# An antibody against a Pandoraea permease

The target was a permease from Pandoraea, possibly just one domain of the protein. The antibody site combined its positively charged C-terminal helix and tail with an earlier loop and an adjoining tryptophan.

Target sequence: MPLSPPDFIGILGAAFVVLAYFLNQTDRLSSGDWRFPAINLSGSALITVSLVYNPNPASLLIEIFWGAISLYGLQKTLRRASA

Starting antibody Fv: VH: QVQLPESGPRLVKPSETLSLTCSVSGEPISSTYSTWTWIRQHPGKGLEWIGNINTFEIPHYSPSLKTRLTISIDTSKNQFYLRLNSATAADTAVYYCARVGPYYDENGNLYYVMDVWGQGTTVTVSS VL: DIVMTQSPLSLPVTPGEPASISCRSSQSLEDLDGESDLDWYLQKPGQSPQLLIYLASNRFSGVPDRFSGSGSGTYFTLKISRVEAEDVGVYYCMQTFHPPQTFGQGTKVEIK

Structure prediction before any mutation:
């Protein structure tokens, strides 16, 4: 199965999300650290770019929620950090 | 043991620029994501947040002082600075620098808290 | 700006007795997770402020467990279960919900 440039972008995005989750679950990156939602948001954005070329309804739904949750998390952590 | 000694002139004439330096000791100013903050306290009064600057050198200023205020950082000297133009007697206060930095609780949760304060320096604006 | 109002402004106490300080904000400090961006500080005589409580109810490292914080939304309370002589000073609440960050007027706790 040949992989196109959008497929590699989506795989990179998925790797970001998995990495953020792994680091969080091994206590190496706290969810209170602004970098956690930032990595998730970046990963979600890359997956969304891939979905423009290969749309999938279930994946689009997940990305809407994951993106929204990640954006909220970023705003929350940065608000506290900017005191 | 992070310490934040403030320094600068104790007497400033009206219309001149109030300039203070906060020296960060015990850690590099850029070692973690932190926000470096100025707080002042007028004689016999409470605390007033003035502004801050983060590790990426992005400043935020109190709206009441924004037009006269500049906060900057010099990572090579491990210092951050306060400049308040056109000083008046109303700027007479004790000035504190403080750090908003990462704090991990016993469960490993991270919070940003204002955990370190300088000793304060008194600045008088008088002719 | 969010106005923070403390009560009482002066609180004479007898050592060994409880003390309670309230802090009210002009708007809610609560986020979607139910956490409130309200911190408590103590400024002992001649000293710089020191952090006691963060996010309304969490005790900072090294703070004795006789200090506790509670409240949410617009009304917050700091309690000292048994006041000691070393607890004298001015207590401030501070909101970090919306810039500019603002402090209450302070509550002076002193031994009577």
């Amino acid at each position: 199965m040949p992989l196109s440039p959008p497929d590699f972008i989506g795989i990179l995005g998925a790797a970001f999300v998995v990495l953020a989750y792994f680091l969080n679950q091994t206590d190496r990156l706290s969810s209170g650290d602004w970098r956690f939602p930032a990595i998730n948001l970046s990963g979600s954005a890359l997956i969304t770019v891939s979905l423009v070329y290969n749309p999938n309804p279930a994946s689009l739904l997940i990305e809407i929620f994951w993106g929204a949750i990640s954006l909220y998390g970023l705003q929350k952590t940065l608000r506290r950090a900017s005191a | 043991q992070v310490q934040l000694p403030e320094s600068g002139p104790r007497l400033v004439k009206p219309s001149e620029t109030l300039s203070l330096t906060c020296s960060v000791s015990g850690e590099p100013i850029s070692s973690t994501y932190s926000t470096w903050t100025w707080i002042r306290q007028h004689p016999g009064k409470g605390l007033e947040w003035i502004g801050n600057i983060n590790t990426f050198e992005i400043p935020h200023y109190s709206p009441s002082l924004k037009t006269r205020l500049t906060i900057s950082i010099d990572t090579s000297k491990n210092q951050f600075y306060l400049r308040l133009n056109s000083a008046t007697a109303a700027d007479t206060a004790v000035y504190y620098c403080a750090r908003v930095g990462p704090y991990y609780d016993e469960n490993g949760n991270l919070y940003y808290v204002m955990d370190v304060w300088g000793q304060g320096t008194t600045v008088t604006v008088s002719s | 700006d969010i106005v923070m109002t403390q009560s009482p402004l002066s609180l004479p106490v007898t050592p060994g007795e409880p003390a309670s300080i309230s802090c009210r904000s002009s708007q809610s400090l609560e986020d979607l997770d139910g956490e409130s961006d309200l911190d408590w500080y103590l400024q002992k005589p001649g000293q710089s402020p020191q952090l006691l409580i963060y996010l309304a109810s969490n005790r900072f490292s090294g703070v004795p467990d006789r200090f506790s914080g509670s409240g949410s939304g617009t009304y917050f309370t700091l309690k000292i279960s048994r006041v000691e002589a070393e607890d004298v000073g001015v207590y401030y609440c501070m909101q970090t919900f919306h810039p500019p960050q603002t402090f209450g007027q302070g509550t002076k706790v002193e031994i009577k």

We number residues sequentially along each chain, without an antibody numbering scheme. Every structure and every change in binding you will meet was predicted, and none was measured. Each mutant was built from, and compared with, the best design up to then, which we call the reference.

## The heavy-chain loops and their neighbours

The first mutant combined heavy-chain T35→V with light-chain L55→D. The threonine had hydrogen-bonded to the backbone of target A81, and the leucine had rested against target R80. Computed binding went down sharply, and the complex could not be modelled reliably. Valine lacks the hydroxyl and aspartate gives up nonpolar surface, so either could have been responsible.

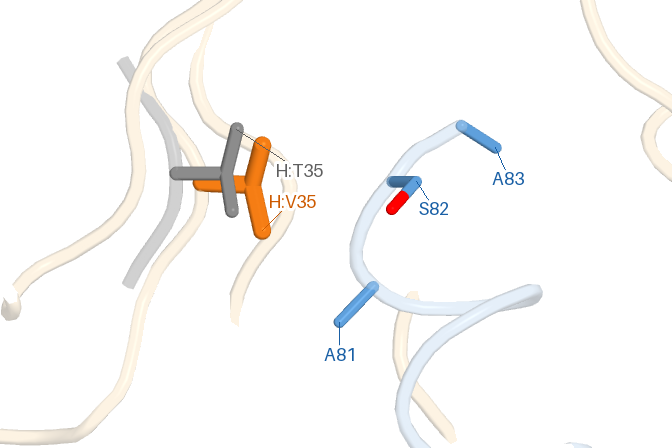
Heavy-chain T35→V beside target A81, S82 and A83, with the old side chain gray, the new one orange and target residues blue. The close-ups each come from a single predicted structure, whose polar contacts are dashed; some don't hold up in repeat predictions, and the text doesn't count them.

Next came heavy-chain Y33→W, replacing a ring that lay against target W34 and A81. Predicted affinity fell. The binding arrangement became uncertain, perhaps because the larger indole did not fit.

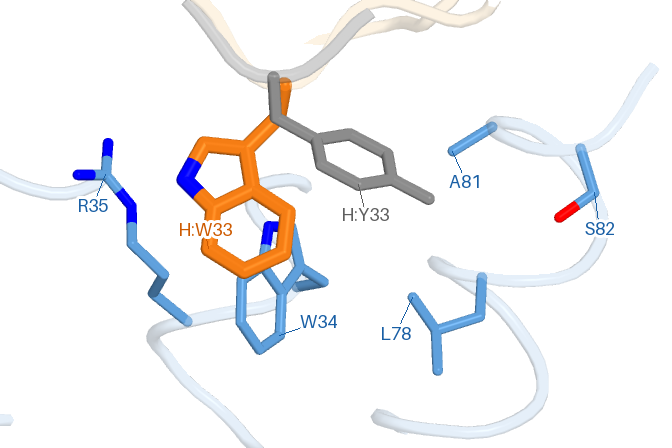
Heavy-chain Y33→W, laid onto the reference pose, with target W34, L78 and A81.

Now consider heavy-chain G108→R with light-chain H98→Y. The glycine had only grazed target S30, and the histidine had no lasting contact. The modelled interface improved greatly, and this became the reference. The arginine formed a salt bridge with target D27, while the tyrosine made no regular contact. Elsewhere, light-chain D31 turned from target K76 to Y72, and light-chain E35 also released K76. The new charge pair is a plausible explanation, but neither edit was tested alone.

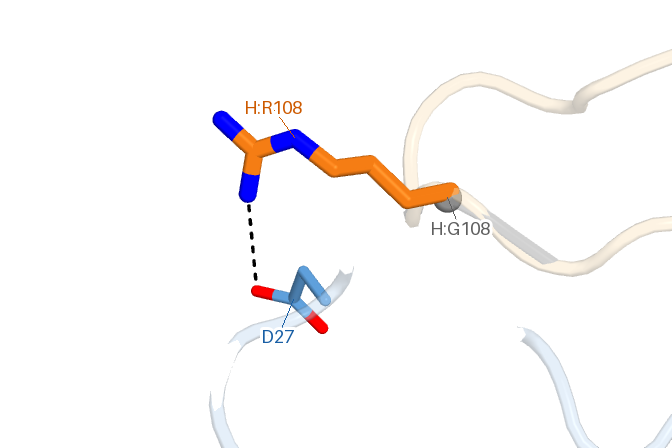
Heavy-chain G108→R with target D27.

Heavy-chain T35→M was then paired with heavy-chain N109→K. The threonine had bonded to the target's A81 backbone and touched S82; the asparagine had merely brushed target S30. This mutant was far inferior by the score and had no trustworthy pose. Like valine, methionine cannot replace the hydroxyl, although the lysine may also have mattered.

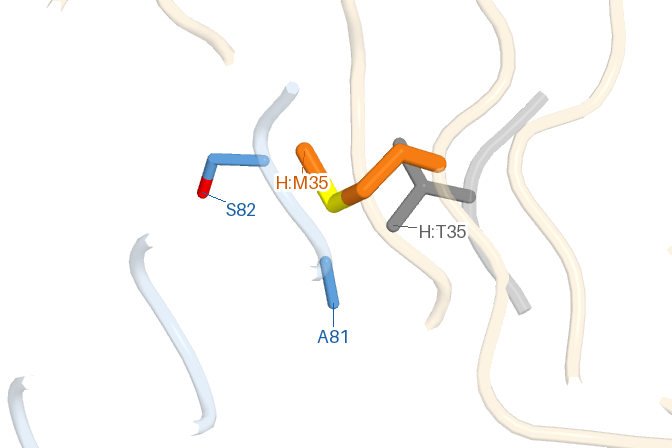
Heavy-chain T35→M with target A81 and S82.

## Around the target's basic helix

Heavy-chain Y112→W altered a well-connected residue. The tyrosine had hydrogen-bonded to the backbone of target W34, bonded through its own backbone to target R80, and packed against R80 and A81. Predicted affinity fell steeply, with no dependable model of the complex. Presumably the bulkier ring could not reproduce that fit.

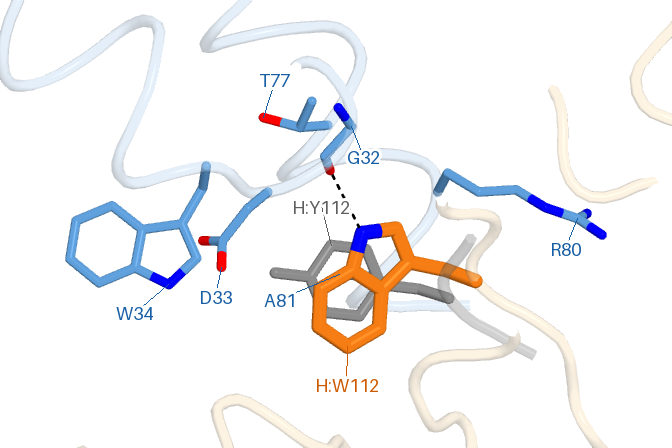
Heavy-chain Y112→W among target W34, R80 and A81.

Light-chain D33→L came with light-chain F97→L. The aspartate had made a salt bridge with target K76 and a backbone hydrogen bond to target Y72, while the phenylalanine had lain along target R79. The modelled interface deteriorated badly, leaving the pose unresolved. A charge pair and a flat packing surface were removed together, so we cannot separate their costs.

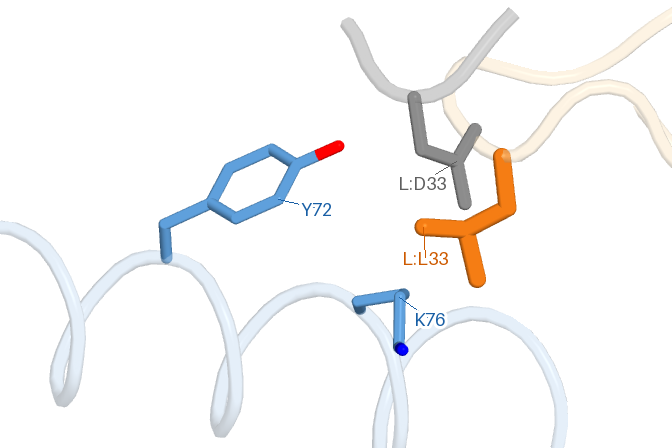
Light-chain D33→L with target Y72 and K76.

Heavy-chain Y112→K and light-chain D39→S changed two partners of target R80, the packed ring and a salt-bridging acid. The result was expected to be a much weaker binder. Lysine bonded to the backbone of target A81, serine lost touch with the target, and heavy-chain packing on target W34 and A81 thinned. Adding positive charge while removing negative charge probably suited this basic region poorly.

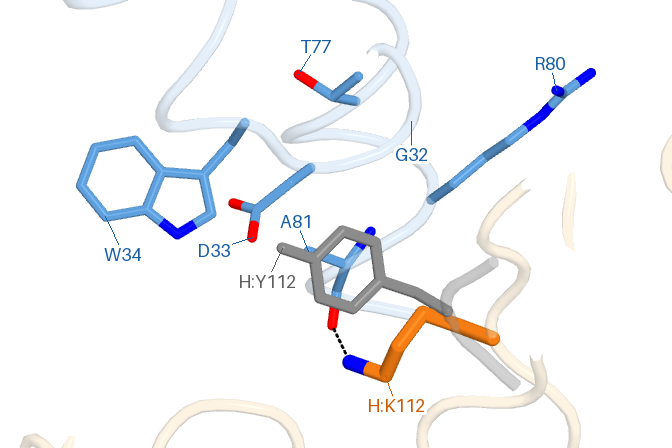
Heavy-chain Y112→K among target W34, R80 and A81.

Light-chain D37→Q, on its own, neutralized the salt-bridge partner of target R79. Computed binding went down. Glutamine only skimmed target K76, R79 and R80, and light-chain E35 regaining its bridge to K76 did not compensate. The acid itself seems to have mattered.

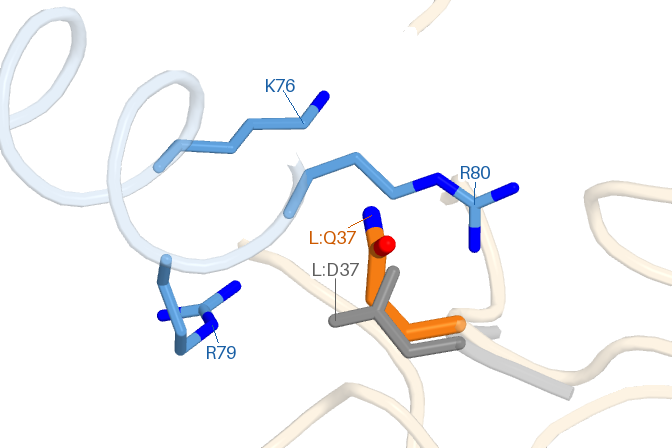
Light-chain D37→Q with target K76, R79 and R80.

Heavy-chain Y112→F removed the hydroxyl from the ring beside target W34 and R80. Its companion, light-chain T96→D, replaced a threonine that hydrogen-bonded to target R80 and touched target A83. Predicted affinity dropped a long way, and no reliable pose emerged. The missing hydroxyl or a poorly accommodated carboxylate could each explain this.

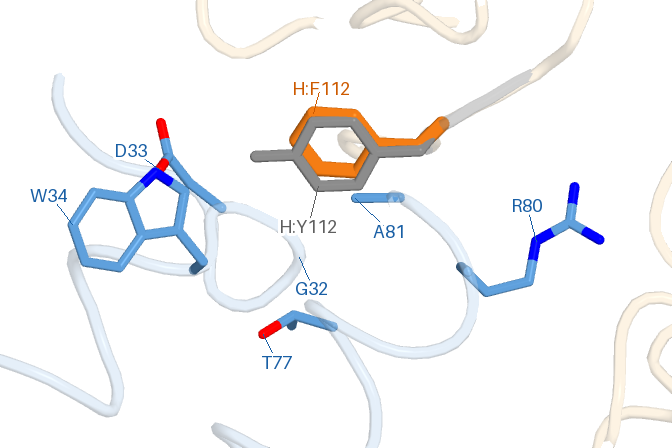
Heavy-chain Y112→F, laid onto the reference pose, with target W34, R80 and A81.

Heavy-chain N52→R was tried with light-chain F97→Y. The asparagine had bonded to the backbone of target S82, and the phenylalanine had packed against target R79. By the score, the pair was greatly inferior, and its placement on the target was uncertain. Arginine may have been too long for a close backbone contact, though the added hydroxyl cannot be cleared.

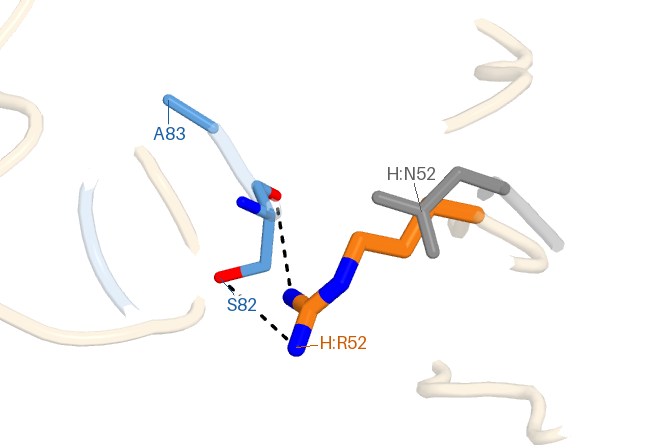
Heavy-chain N52→R with target S82 and A83.

## Light-chain CDR1 at the target's tyrosine

Light-chain L32→V shortened a side chain that leaned on target Y72. Small as the edit was, the modelled interface deteriorated severely and the pose was no longer credible. Valine is shorter and branches nearer the backbone, which may have spoiled the packing or the loop's shape.

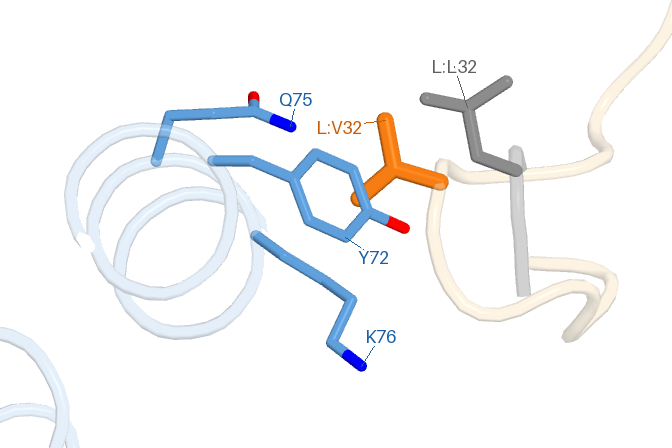
Light-chain L32→V, laid onto the reference pose, with target Y72, Q75 and K76.

Light-chain L32→I revisited that contact with target Y72, while light-chain D39→E lengthened the acid paired with target R80. Computed binding went far down, again without a settled pose. Isoleucine shares valine's early branching, so shape may count for more than hydrophobicity here, but the glutamate clouds that inference.

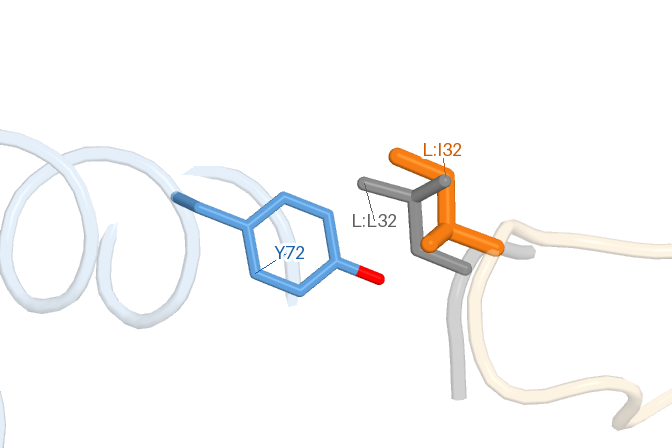
Light-chain L32→I with target Y72.

## The rim and the target's tail

Heavy-chain E57→G removed a CDR2 side chain that had no persistent contact with the target. Predicted affinity rose, making this the new reference. Glycine made no contact either, so the contacts do not explain the gain; greater loop freedom is one possibility.

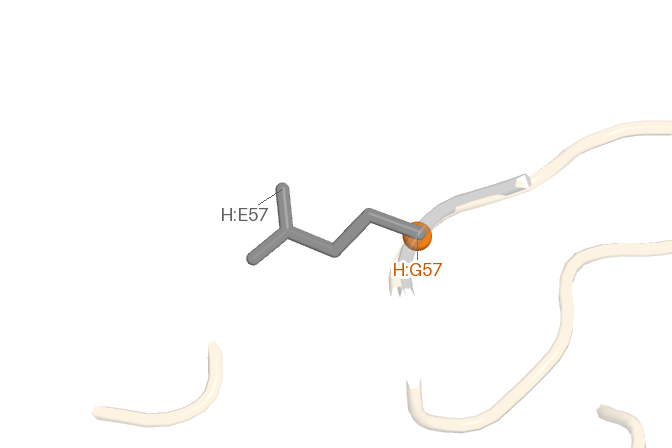
Heavy-chain E57→G, with no target residue close enough to draw.

Heavy-chain W36→F accompanied light-chain Q101→R. The tryptophan had stayed clear of the target, whereas the glutamine had bonded to the target's S82 backbone and touched A83. This was expected to be a far weaker binder. Phenylalanine made no contact, while arginine kept the glutamine's and added a bond to the backbone of target R79. Extra positive charge near that helix, or disturbed packing within the antibody, may have outweighed it.

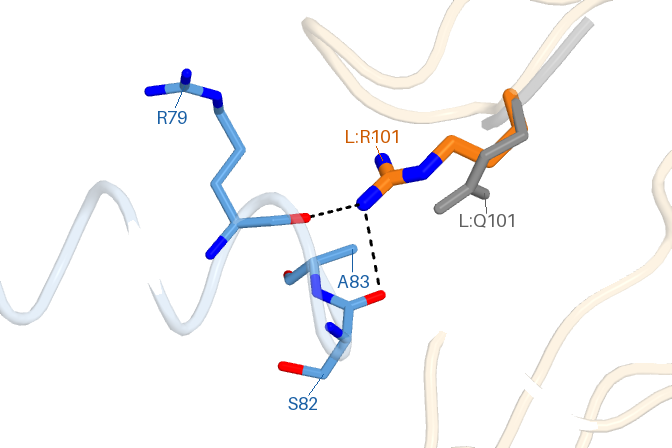
Light-chain Q101→R with target R79, S82 and A83.

Heavy-chain S31→A and light-chain P99→F both replaced residues without regular target contacts. The modelled interface improved, and both edits entered the reference. Neither new residue engaged the target, but target R80 changed partners, leaving light-chain D33 and D37 for light-chain D39 and T96 and the backbone of heavy-chain Y112. An indirect adjustment of the loops seems likely, though we cannot say from which edit.

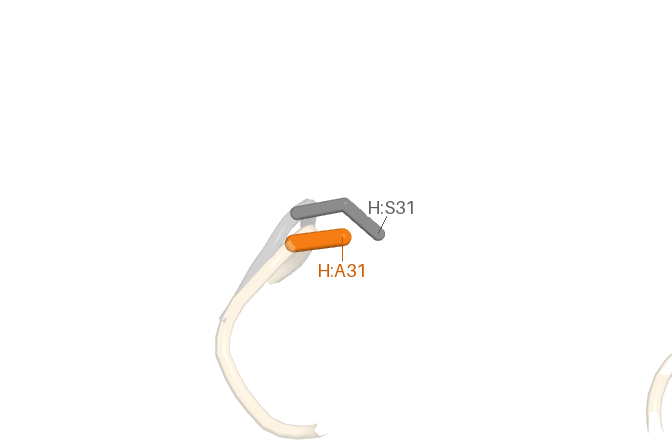
Heavy-chain S31→A, with no target residue close enough to draw.

## The aromatic residues flanking the target's helix

Heavy-chain Y112→H put a smaller ring where tyrosine had packed against target R80 and A81 and made a backbone bond to R80. Computed binding went down heavily. Histidine retained only the A81 contact, and target R80 abandoned light-chain D39 and T96 for D37. The tyrosine apparently helped hold that arginine in position.

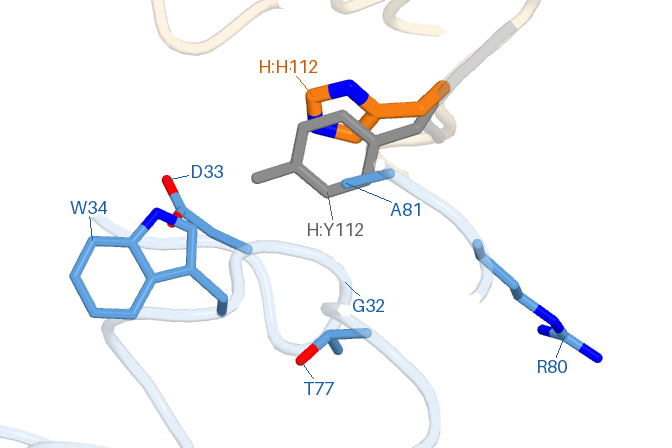
Heavy-chain Y112→H among target W34, R80 and A81.

Heavy-chain Y33→F took the hydroxyl off the ring nestled against target W34, L78 and A81. Predicted affinity was essentially unchanged, and the reference was retained. Phenylalanine kept the same contacts. Taken with the tryptophan mutant, this suggests that ring size mattered here and the hydroxyl did not.

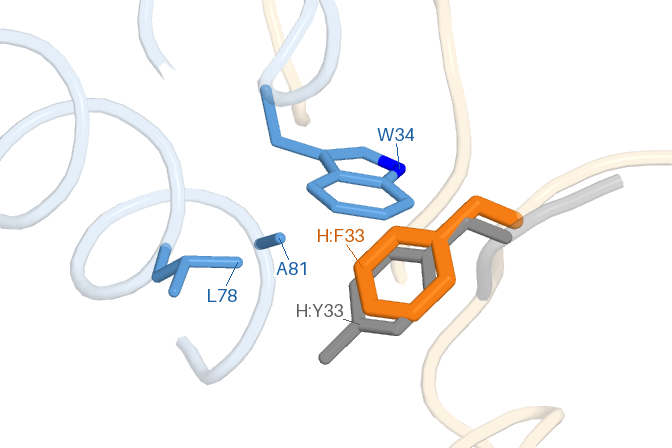
Heavy-chain Y33→F with target W34, L78 and A81.

Heavy-chain Y112→M with light-chain D39→W again replaced the ring and the acid that held target R80. The mutant was markedly inferior by the score. Methionine still packed against target R80 and A81 but lost the backbone bond, and tryptophan only grazed target A83. Target R80 lost light-chain T96 and paired with light-chain E35 instead, probably a poor substitute for its earlier surroundings.

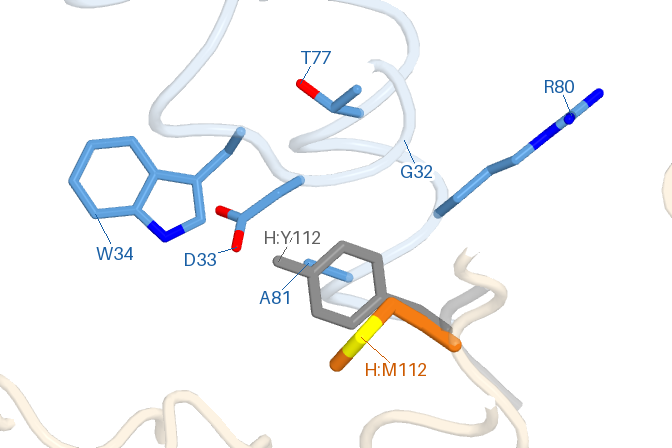
Heavy-chain Y112→M among target W34, R80 and A81.

## What the target asks of a binder

The best design carried heavy-chain S31→A, E57→G and G108→R, with light-chain H98→Y and P99→F. Its interface was modelled with confidence, and it was expected to bind far more strongly than the start.

Final antibody Fv: VH: QVQLPESGPRLVKPSETLSLTCSVSGEPISATYSTWTWIRQHPGKGLEWIGNINTFGIPHYSPSLKTRLTISIDTSKNQFYLRLNSATAADTAVYYCARVGPYYDENRNLYYVMDVWGQGTTVTVSS VL: DIVMTQSPLSLPVTPGEPASISCRSSQSLEDLDGESDLDWYLQKPGQSPQLLIYLASNRFSGVPDRFSGSGSGTYFTLKISRVEAEDVGVYYCMQTFYFPQTFGQGTKVEIK

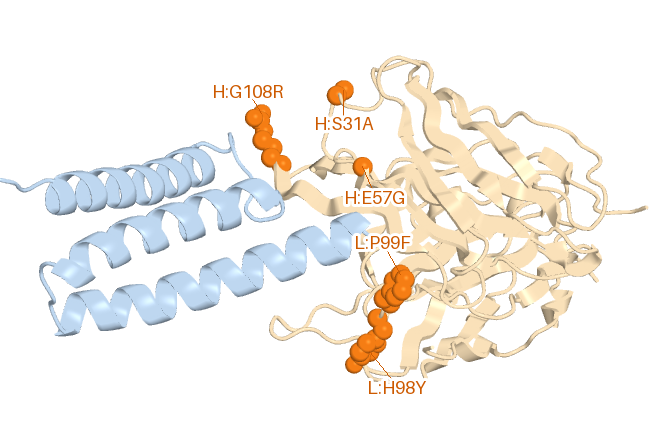
The final complex, with the target pale blue, the antibody pale orange and side chains that differ from the start as orange spheres.

The predictions favored acids facing the target's basic helix: light-chain D33 at K76, D31 and D37 at R79, and D39 at R80. They favored compact polar side chains along the target's tail, namely heavy-chain T35 and N52 and light-chain Q101. Much of this evidence came from paired edits.

Single edits supported tyrosine at heavy-chain 112 against target R80 and A81, leucine at light-chain 32 against target Y72, and tyrosine or phenylalanine at heavy-chain 33 against target W34. Heavy-chain R108 arrived with the largest predicted gain, although in the final model it touched target D27 without the salt bridge.

The things to avoid, on these predictions, were neutralizing the acids, resizing the closely fitted side chains, and probably crowding the basic helix and tail with positive charge. The room for improvement lay at the rim, among residues that had made little or no contact with the target.